Redesigning a minibinder against a staphylococcal MerR regulator

The target was a MerR family DNA-binding transcriptional regulator from Staphylococcus.

Target sequence: MNTKEVVEFMGLSQDTLRYYEKVGAIPPVERNQNGYRDYRTNDLNWIYLVKNLRLAGVKIELLIEFCKLGQLPSNEDTQQRQKEIRNEQLSELDAKLEVMHKA

Starting binder sequence: SITLLEAIKNIFKNNYSKDMGELAYQAVLVVYLGADEFSEERRKEVEEAVEFVSKQLGIDIEKVRKFKEKYRKIKEEKSQ

Modelled complex:
Amino acid sequence: MNTKEVVEFMGLSQDTLRYYEKVGAIPPVERNQNGYRDYRTNDLNWIYLVKNLRLAGVKIELLIEFCKLGQLPSNEDTQQRQKEIRNEQLSELDAKLEVMHKA
Amino acid sequence: SITLLEAIKNIFKNNYSKDMGELAYQAVLVVYLGADEFSEERRKEVEEAVEFVSKQLGIDIEKVRKFKEKYRKIKEEKSQ
Repeated sequence: MNTKEVVEFMGLSQDTLRYYEKVGAIPPVERNQNGYRDYRTNDLNWIYLVKNLRLAGVKIELLIEFCKLGQLPSNEDTQQRQKEIRNEQLSELDAKLEVMHKA
Repeated sequence: SITLLEAIKNIFKNNYSKDMGELAYQAVLVVYLGADEFSEERRKEVEEAVEFVSKQLGIDIEKVRKFKEKYRKIKEEKSQ
């Protein structure tokens, strides 16, 4: 999905989408072979989540912090270690998320 | 504007990929951790949103409250 389609689909301005990506409230969007942004399902999920939380008055700074946690580094050891710490504290809760989605 | 509870319900209504439930839960936790800076009315909204997410995911609300306390203790230890 290109930027224009996302603007129409989400009801957000292009300036708002660029702002979210610039400040790190959503993850960087992958580019296609021609260098244009290619919004995939995961990108749309992030945008929709951020849109609704912003409408509810959640400060952009909290969303930036949340996005950083979800963008754990390309270093696989660091990603795995962060996941293990979080799973130790939240493992039962994370498993319940999967059950709800399968139903 | 909408309430936090309405925002969370909107996120759950959309049948996204298998990762959406985890993403929504983590977003609520981040908001919950920041809630101490909110007004009393806003903190009640956050509690309602946490209760809603816990029910949707089949999570014991007592466990969620224990997780918040654990995060507070960790945060206090690091800030000294």

All structures and changes in binding described here were predicted by computation rather than measured.

The first mutant of the starting binder carried Tyr16→Pro + Glu22→Arg + Phe67→Glu. Tyr16 had rested against target Asn45 and Tyr48, Glu22 near the like-charged target Asp94, and Phe67 against target Gln89 and Leu93. Computationally, it bound less favorably than the parent, meaning the best design so far. No reliable binding arrangement emerged, perhaps because losing both aromatic side chains outweighed any relief of charge repulsion.

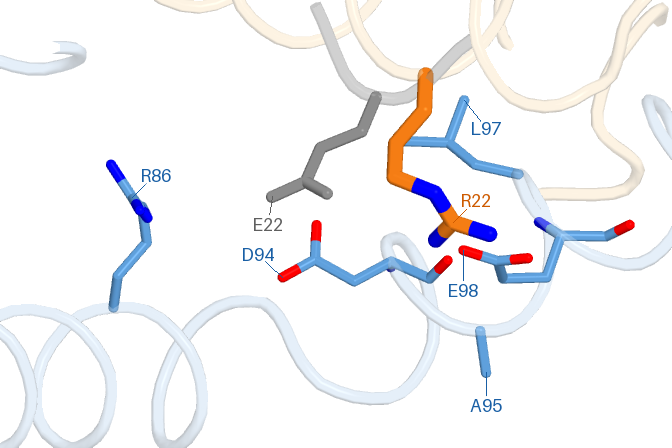
Glu22→Arg is overlaid on the parent's pose, with the old side chain gray, the new one orange, and target residues including Asp94 and Glu98 blue. Throughout, dashed lines are the polar contacts of just the one model drawn; the description keeps to bonds found in a majority of the models.

In Glu22→Asp + Arg42→Phe, the acid near target Asp94 was shortened, and a helix 3 arginine that hydrogen-bonded to the backbone of target Ala56 was replaced. Predicted binding worsened, and the binder's placement was uncertain. A phenylalanine side chain cannot donate that hydrogen bond, which may have contributed.

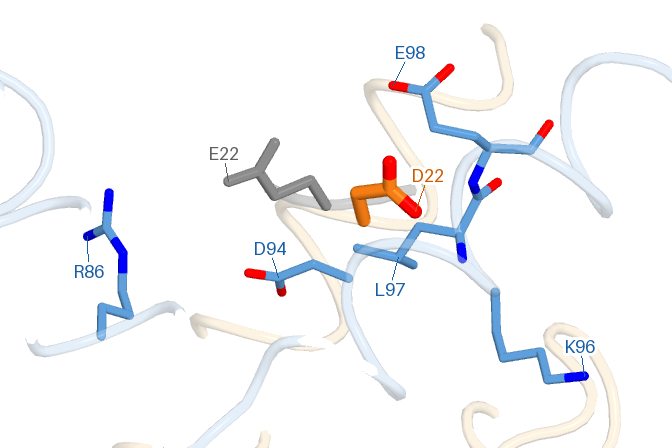
Glu22→Asp is shown on the parent's pose near target Asp94, Lys96 and Glu98.

Ile2→Gln + Glu22→Arg + Leu57→Phe combined the charge reversal with changes to Ile2, which lay on target Leu55 and Ala56, and Leu57, which met target Leu97 and Met100. As modeled, this appeared to impair binding. Without a trustworthy pose, the loss could not be traced to any one change.

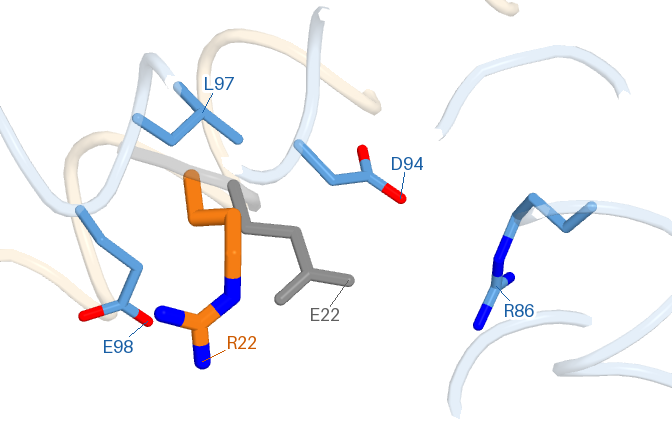
Glu22→Arg is placed on the parent's pose beside target Arg86, Asp94 and Leu97.

Thr3→Val + Ala24→Leu + Tyr71→Ser altered more peripheral positions. Thr3 grazed target Ala56, Ala24 grazed target Leu49, and Tyr71 had no consistent partner. This mutant was predicted to engage the target less strongly than the parent, with no clear docking position. Such sparse original contacts did not explain the loss.

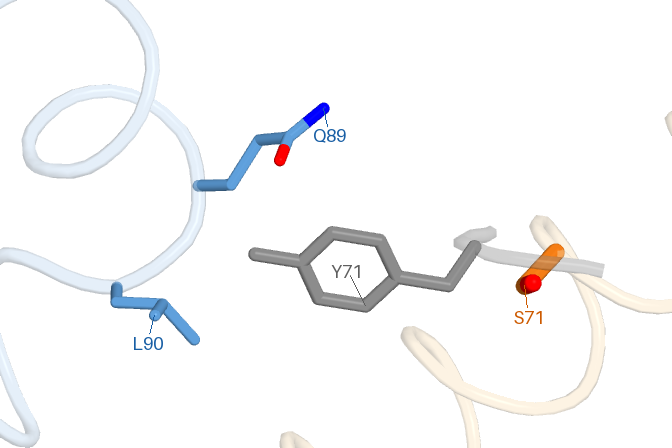
Tyr71→Ser is drawn on the parent's pose with target Gln89 and Leu90.

Leu4→Met + Lys18→Leu replaced a helix 1 leucine touching target Ala56 and a helix 2 lysine without lasting contact. The modeled complex appeared about as stable as the parent's, and the parent was retained. Met4 reached target Ala56 and Val58, and Leu18 met target Asn45. However, the binder shifted, and lost packing elsewhere, such as binder Ala27 against target Leu49, may have offset these additions.

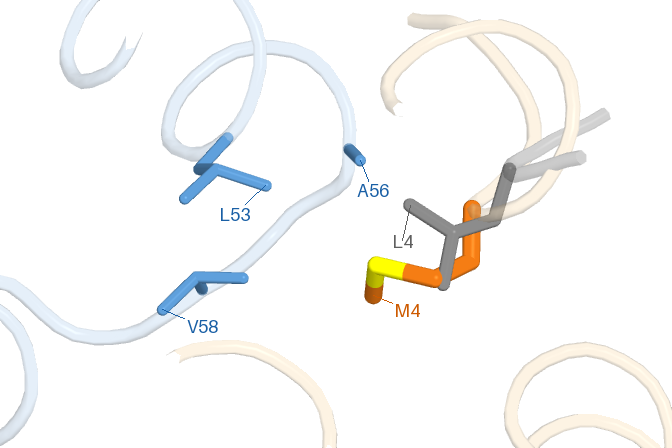
Leu4→Met appears near target Leu53, Ala56 and Val58, with the parent overlaid on the mutant's pose.

Phe12→Leu + Glu22→Gln + Leu29→Phe neutralized the charge near target Asp94 and changed two residues lacking stable target contacts. The prediction read as a probable loss in affinity, with no dependable pose. Removing the repulsion was evidently not enough here, although Glu22 had never been changed alone.

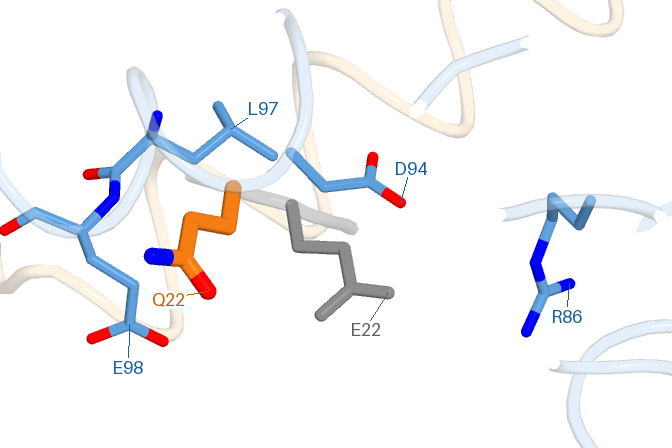
Glu22→Gln is set on the parent's pose near target Asp94, Leu97 and Glu98.

Tyr16→Ser + Leu57→Phe removed the loop ring lying on target Asn45 and Tyr48 and enlarged the residue facing target Leu97 and Met100. In the computation, this binder compared unfavorably with the parent and could not be placed reliably. Lost loop packing or crowding at position 57 could have been responsible.

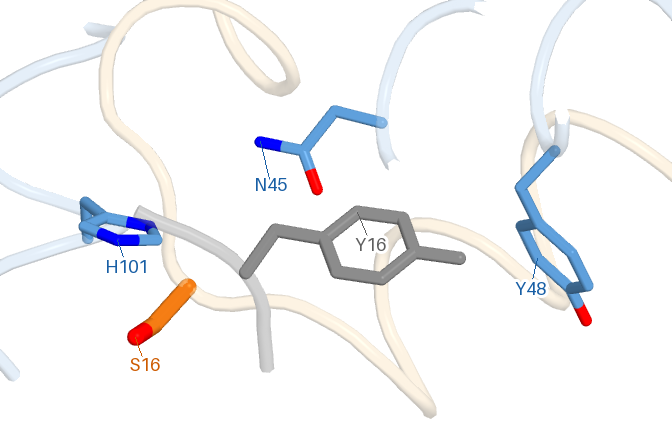
Tyr16→Ser is overlaid on the parent's pose beside target Asn45, Tyr48 and His101.

Val30→Phe + Leu57→Gln enlarged a helix 2 valine touching target Leu62 and Phe66, and put a polar residue opposite target Leu97 and Met100. Predicted binding improved, and this mutant became the parent. In a shifted pose, Phe30 spread across target Leu62, Glu65, Phe66 and Leu69, while Gln57 only brushed target Arg86. The ring plausibly covered this largely hydrophobic patch better than valine had, though neither change was tested separately.

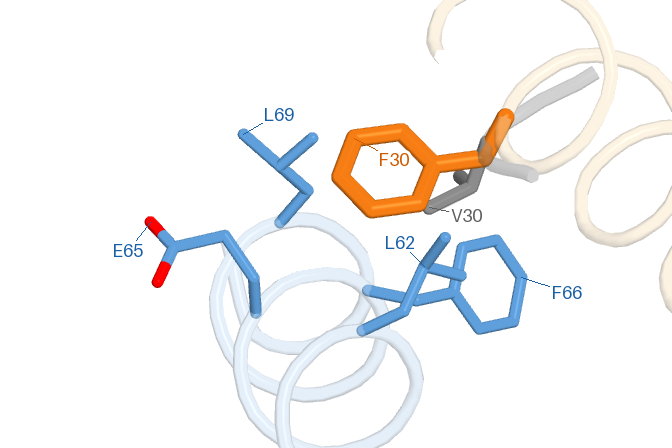
Val30→Phe is shown with target Leu62, Glu65, Phe66 and Leu69.

Next came Leu4→Ala + Ala7→Val + Tyr25→Phe. Leu4 had contacted target Ala56, Ala7 sat against target Asn52, and Tyr25 skimmed target Leu90. The modeled changes appeared to impair binding severely, leaving no credible pose. Removing bulk at position 4 while adding a branched side chain at position 7 may have spoiled the fit of helix 1.

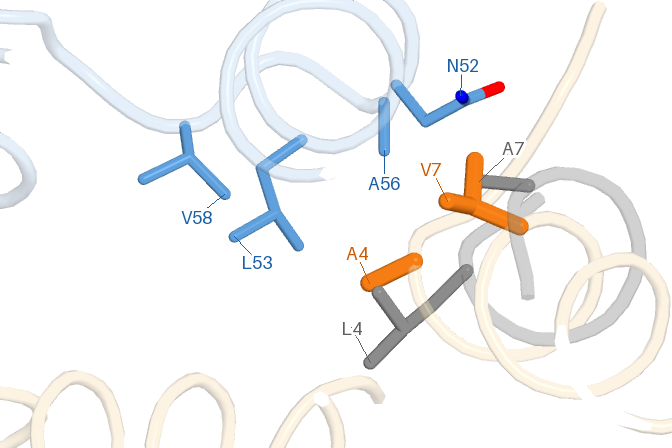
Ala7→Val + Leu4→Ala are drawn with target Asn52, Leu53, Ala56 and Val58.

Asn14→Val + Phe67→Gln changed a helix 1 residue on target Tyr48 and a helix 4 ring that now lay across target Leu90, Leu93, Asp94 and Leu97. The mutant was predicted to engage the target more strongly and became the parent. Val14 kept the Tyr48 contact, perhaps suiting that ring better as a nonpolar neighbor, while Gln67 only grazed target Val99 and Lys102. The binder also moved, bringing its Phe30 against target Lys96, so repositioning may have mattered too.

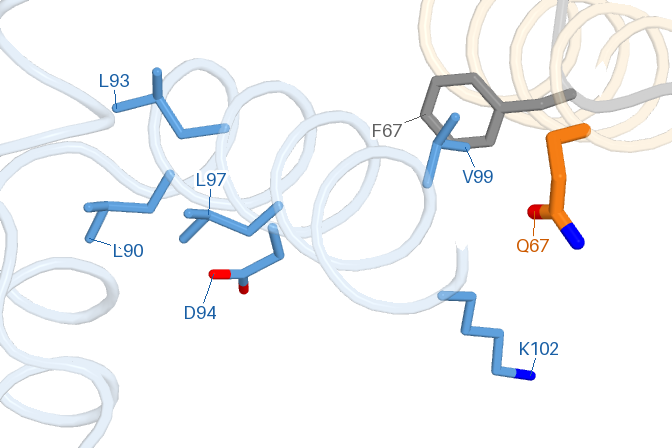
Phe67→Gln is shown among target Leu90, Leu93, Asp94, Leu97, Val99 and Lys102.

Leu4→Ile + Gln26→Arg + Gly34→Glu followed. Leu4 touched target Ala56, Gln26 touched target Phe66 and Met100, and Gly34 had no regular partner. The predicted complex appeared less stable than the parent's. Glu34 reached target Leu62, but Ile4 scarcely met Ala56, Arg26 kept only Phe66, and binder Phe30 left target Lys96. The shifted pose seemed to cost more packing than it supplied.

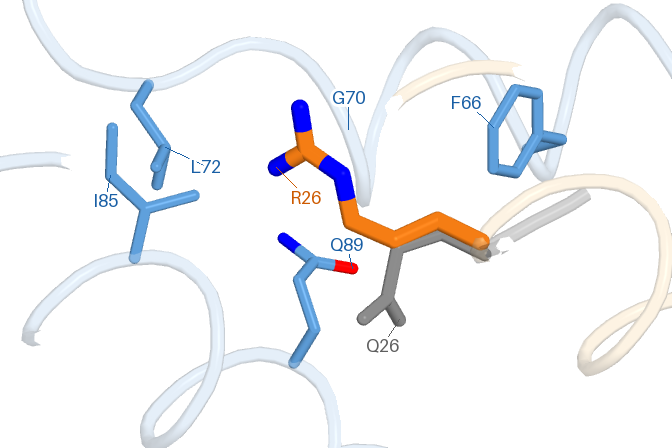
Gln26→Arg appears near target Phe66, Gly70 and Leu72, with the parent superimposed on the mutant's pose.

Gln26→Arg + Gly34→Glu + Glu37→Ser repeated those two helix 2 changes, now alongside one at Glu37, which made no persistent target contact. The computed verdict was a probable gain in affinity, and this became the parent. Arg26 lay against target Phe66 and Met100 and hydrogen-bonded to the Met100 backbone, while Glu34 formed a salt bridge with target Lys96. Ser37 found no partner. The new polar bonds probably helped, but the preceding mutant showed that they depended on the accompanying change.

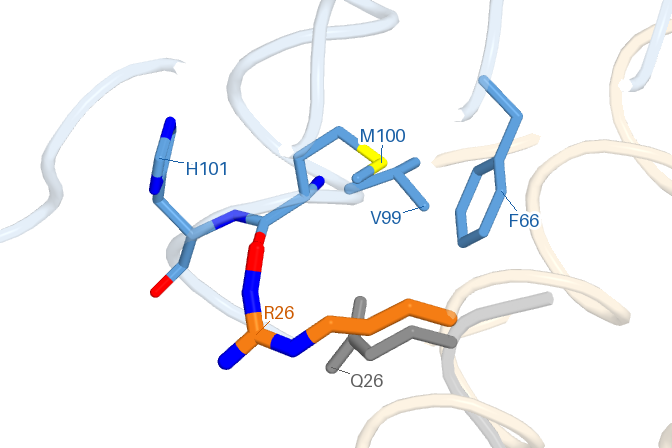
Gln26→Arg is drawn with target Phe66, Val99, Met100 and His101.

Leu4→Ile + Lys78→Leu changed both ends of the binder, where Leu4 met target Ala56 and Lys78 met target Ser91. Computationally, it bound far less favorably than the parent. Ile4 made only glancing contact with Ala56, and Leu78 settled on target Leu69. The binder had shifted, breaking the Arg26 hydrogen bond and pulling its Leu29 off target Val99, which likely contributed to the loss.

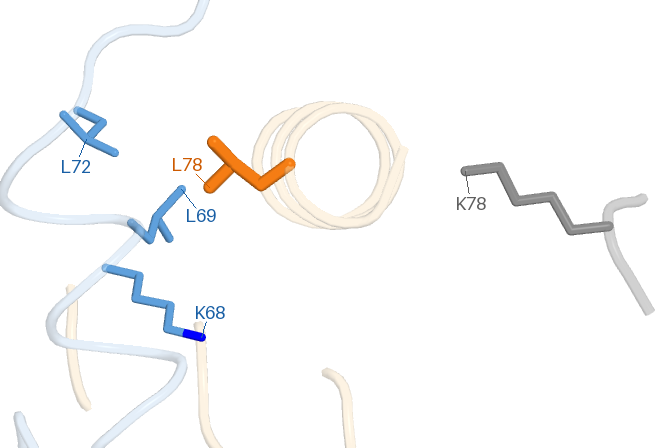
Lys78→Leu appears beside target Lys68, Leu69 and Leu72, with the parent laid onto the mutant's pose.

Ala27→Leu + Phe30→His altered the middle of helix 2, where Ala27 faced target Leu49 and Phe66, and Phe30 covered the patch around target Leu62 and Phe66. Binding worsened in the prediction. In a displaced pose, Leu27 touched target Leu53, Leu62 and Phe66, while His30 touched target Leu62, Phe66 and Leu93, giving up Glu65, Leu69 and Lys96. Leucine may have been too bulky, or histidine too small and polar.

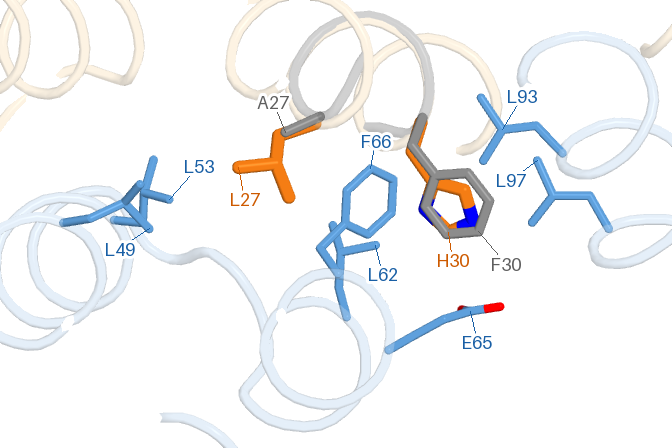
Phe30→His + Ala27→Leu appear near target Leu49, Leu53, Leu62 and Phe66, with the parent overlaid on the mutant's pose.

Leu4→Ile + Ile8→Leu + Val50→Ile made conservative swaps. Leu4 rested on target Ala56, Ile8 brushed target Leu53, and Val50 had no stable target contact. The modeled combination appeared to enhance binding and became the parent. Ile4 now touched target Ala56 and Val58, and binder Arg42 gained a hydrogen bond to the backbone of target Gly57. Leu8 and Ile50 stayed off the target but may have adjusted the binder's internal packing, seating Ile4 better than in earlier mutants.

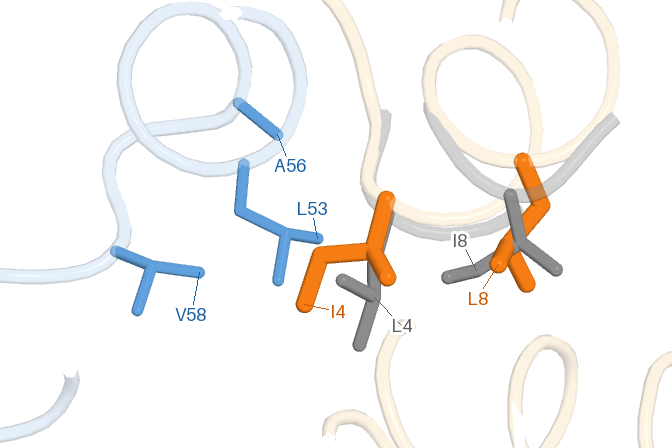
Leu4→Ile + Ile8→Leu are shown with target Leu53, Ala56 and Val58.

Ile2→Trp + Arg26→Phe + Gln67→His came next. Ile2 lay on target Leu55 and Ala56, its backbone bonded to that of Leu55. Arg26 held target Phe66, Met100 and Ala103, and Gln67 grazed target Glu98 and Val99. The mutant was predicted to engage the target far less strongly. It docked differently, with Trp2 among target Phe9, Leu44, Asn45 and Tyr48, Phe26 skimming target Leu90 and Leu93, and His67 unpartnered. Disturbing two anchoring positions together probably undid the original arrangement.

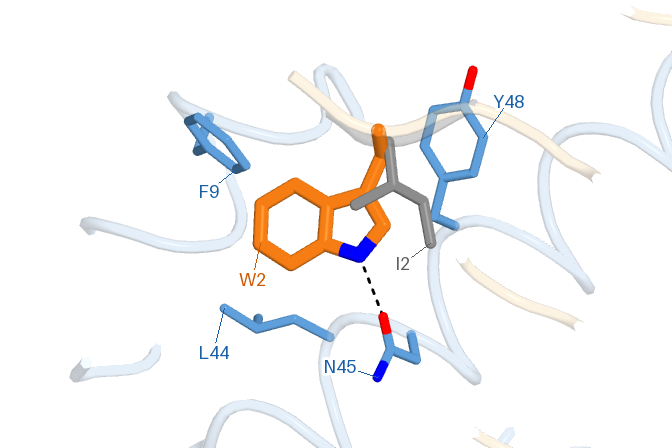
Ile2→Trp appears with target Phe9, Leu44, Asn45 and Tyr48, with the parent superimposed on the mutant's pose.

Val31→Leu + Asp60→Ser lengthened a helix 2 residue touching target Leu62 and replaced a loop residue with no lasting target contact. The computed complex appeared less stable than the parent's. The binder adopted another pose, with Leu31 on target Ala56 and Ser60 still unengaged. Leucine may not have fitted the space that valine had occupied.

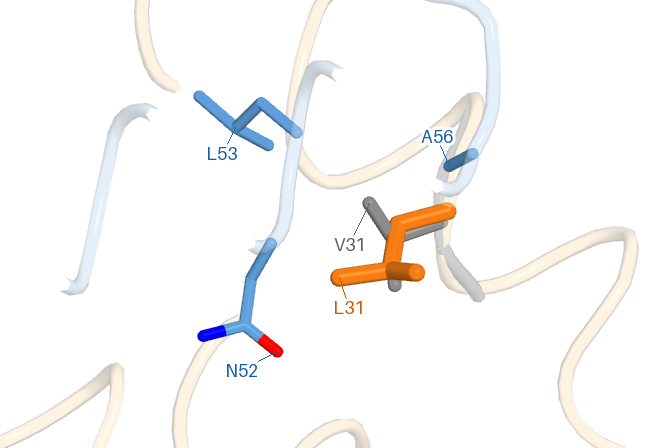
Val31→Leu appears near target Asn52, Leu53 and Ala56, with the parent laid onto the mutant's pose.

Glu41→Lys + Lys78→Leu reversed a helix 3 charge with no regular target partner and replaced a lysine that now only brushed target Ser91 and Glu92. The prediction suggested no real difference in affinity, so the parent was kept. Lys41 remained unengaged, while Leu78 packed against Ser91 and Glu92, polar residues that probably offered leucine little reward. Its effect thus seemed to depend on the surrounding sequence.

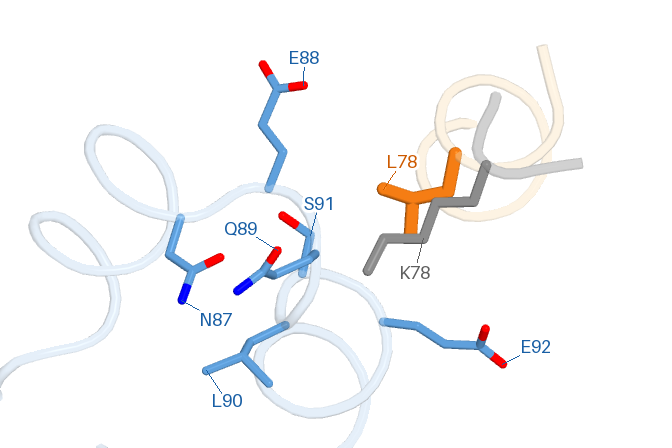
Lys78→Leu is drawn with target Leu90, Ser91 and Glu92.

The best design overall was the one completed by Leu4→Ile + Ile8→Leu + Val50→Ile. It also inherited Val30→Phe + Leu57→Gln, Asn14→Val + Phe67→Gln, and Gln26→Arg + Gly34→Glu + Glu37→Ser. It was predicted to bind far better than the starting binder, with a confidently modeled interface.

Final binder sequence: SITILEALKNIFKVNYSKDMGELAYRAVLFVYLEADSFSEERRKEVEEAIEFVSKQQGIDIEKVRKQKEKYRKIKEEKSQ

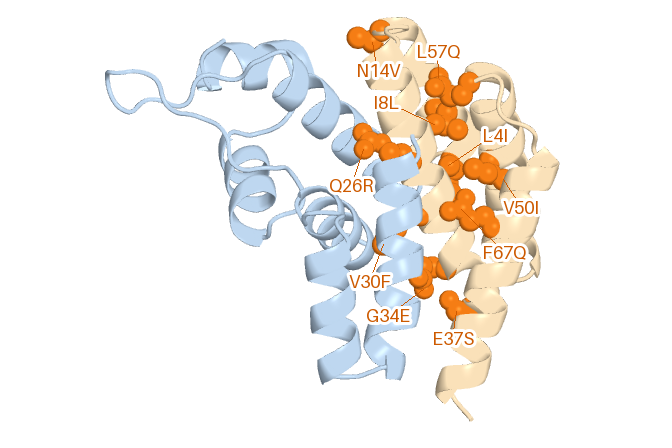
The whole final complex shows the target in pale blue and the binder in pale orange, with side chains that differ from the start as orange spheres.

Against this target, the predictions favored an interface centered on binder helix 2. Position 30 suited a large nonpolar ring covering target Leu62, Phe66 and Leu69, flanked by compact Ala27 and Val31. Position 26 suited arginine, whose long side chain could both pack against target Phe66 and bond to the backbone of target Met100. Binder Leu23 added hydrophobic contact with target Trp46 and Leu49, as did binder Leu29 and Leu33 with target Val99. Binder Glu34 ended up against target Leu62, so its earlier salt bridge seemed dispensable.

Around that center, the favored design placed aliphatic Ile2 and Ile4 over target Leu55, Ala56 and Val58, small Ala7 against target Asn52, and nonpolar Ile11 and Val14 on target Tyr48. Binder Arg42 donated hydrogen bonds to the target backbone at Ala56 and Gly57, and binder Lys70 paired with target Glu98. Glutamine was accepted at binder positions 57 and 67.

The predictions disfavored combinations that added bulk at binder positions 2, 7, 27 or 31, put histidine at 30, or exchanged the arginines at 26 or 42 for phenylalanine. Because changes always came in groups, these preferences remained inferences, and a new contact seemed worthwhile only when it fitted with the rest of the interface.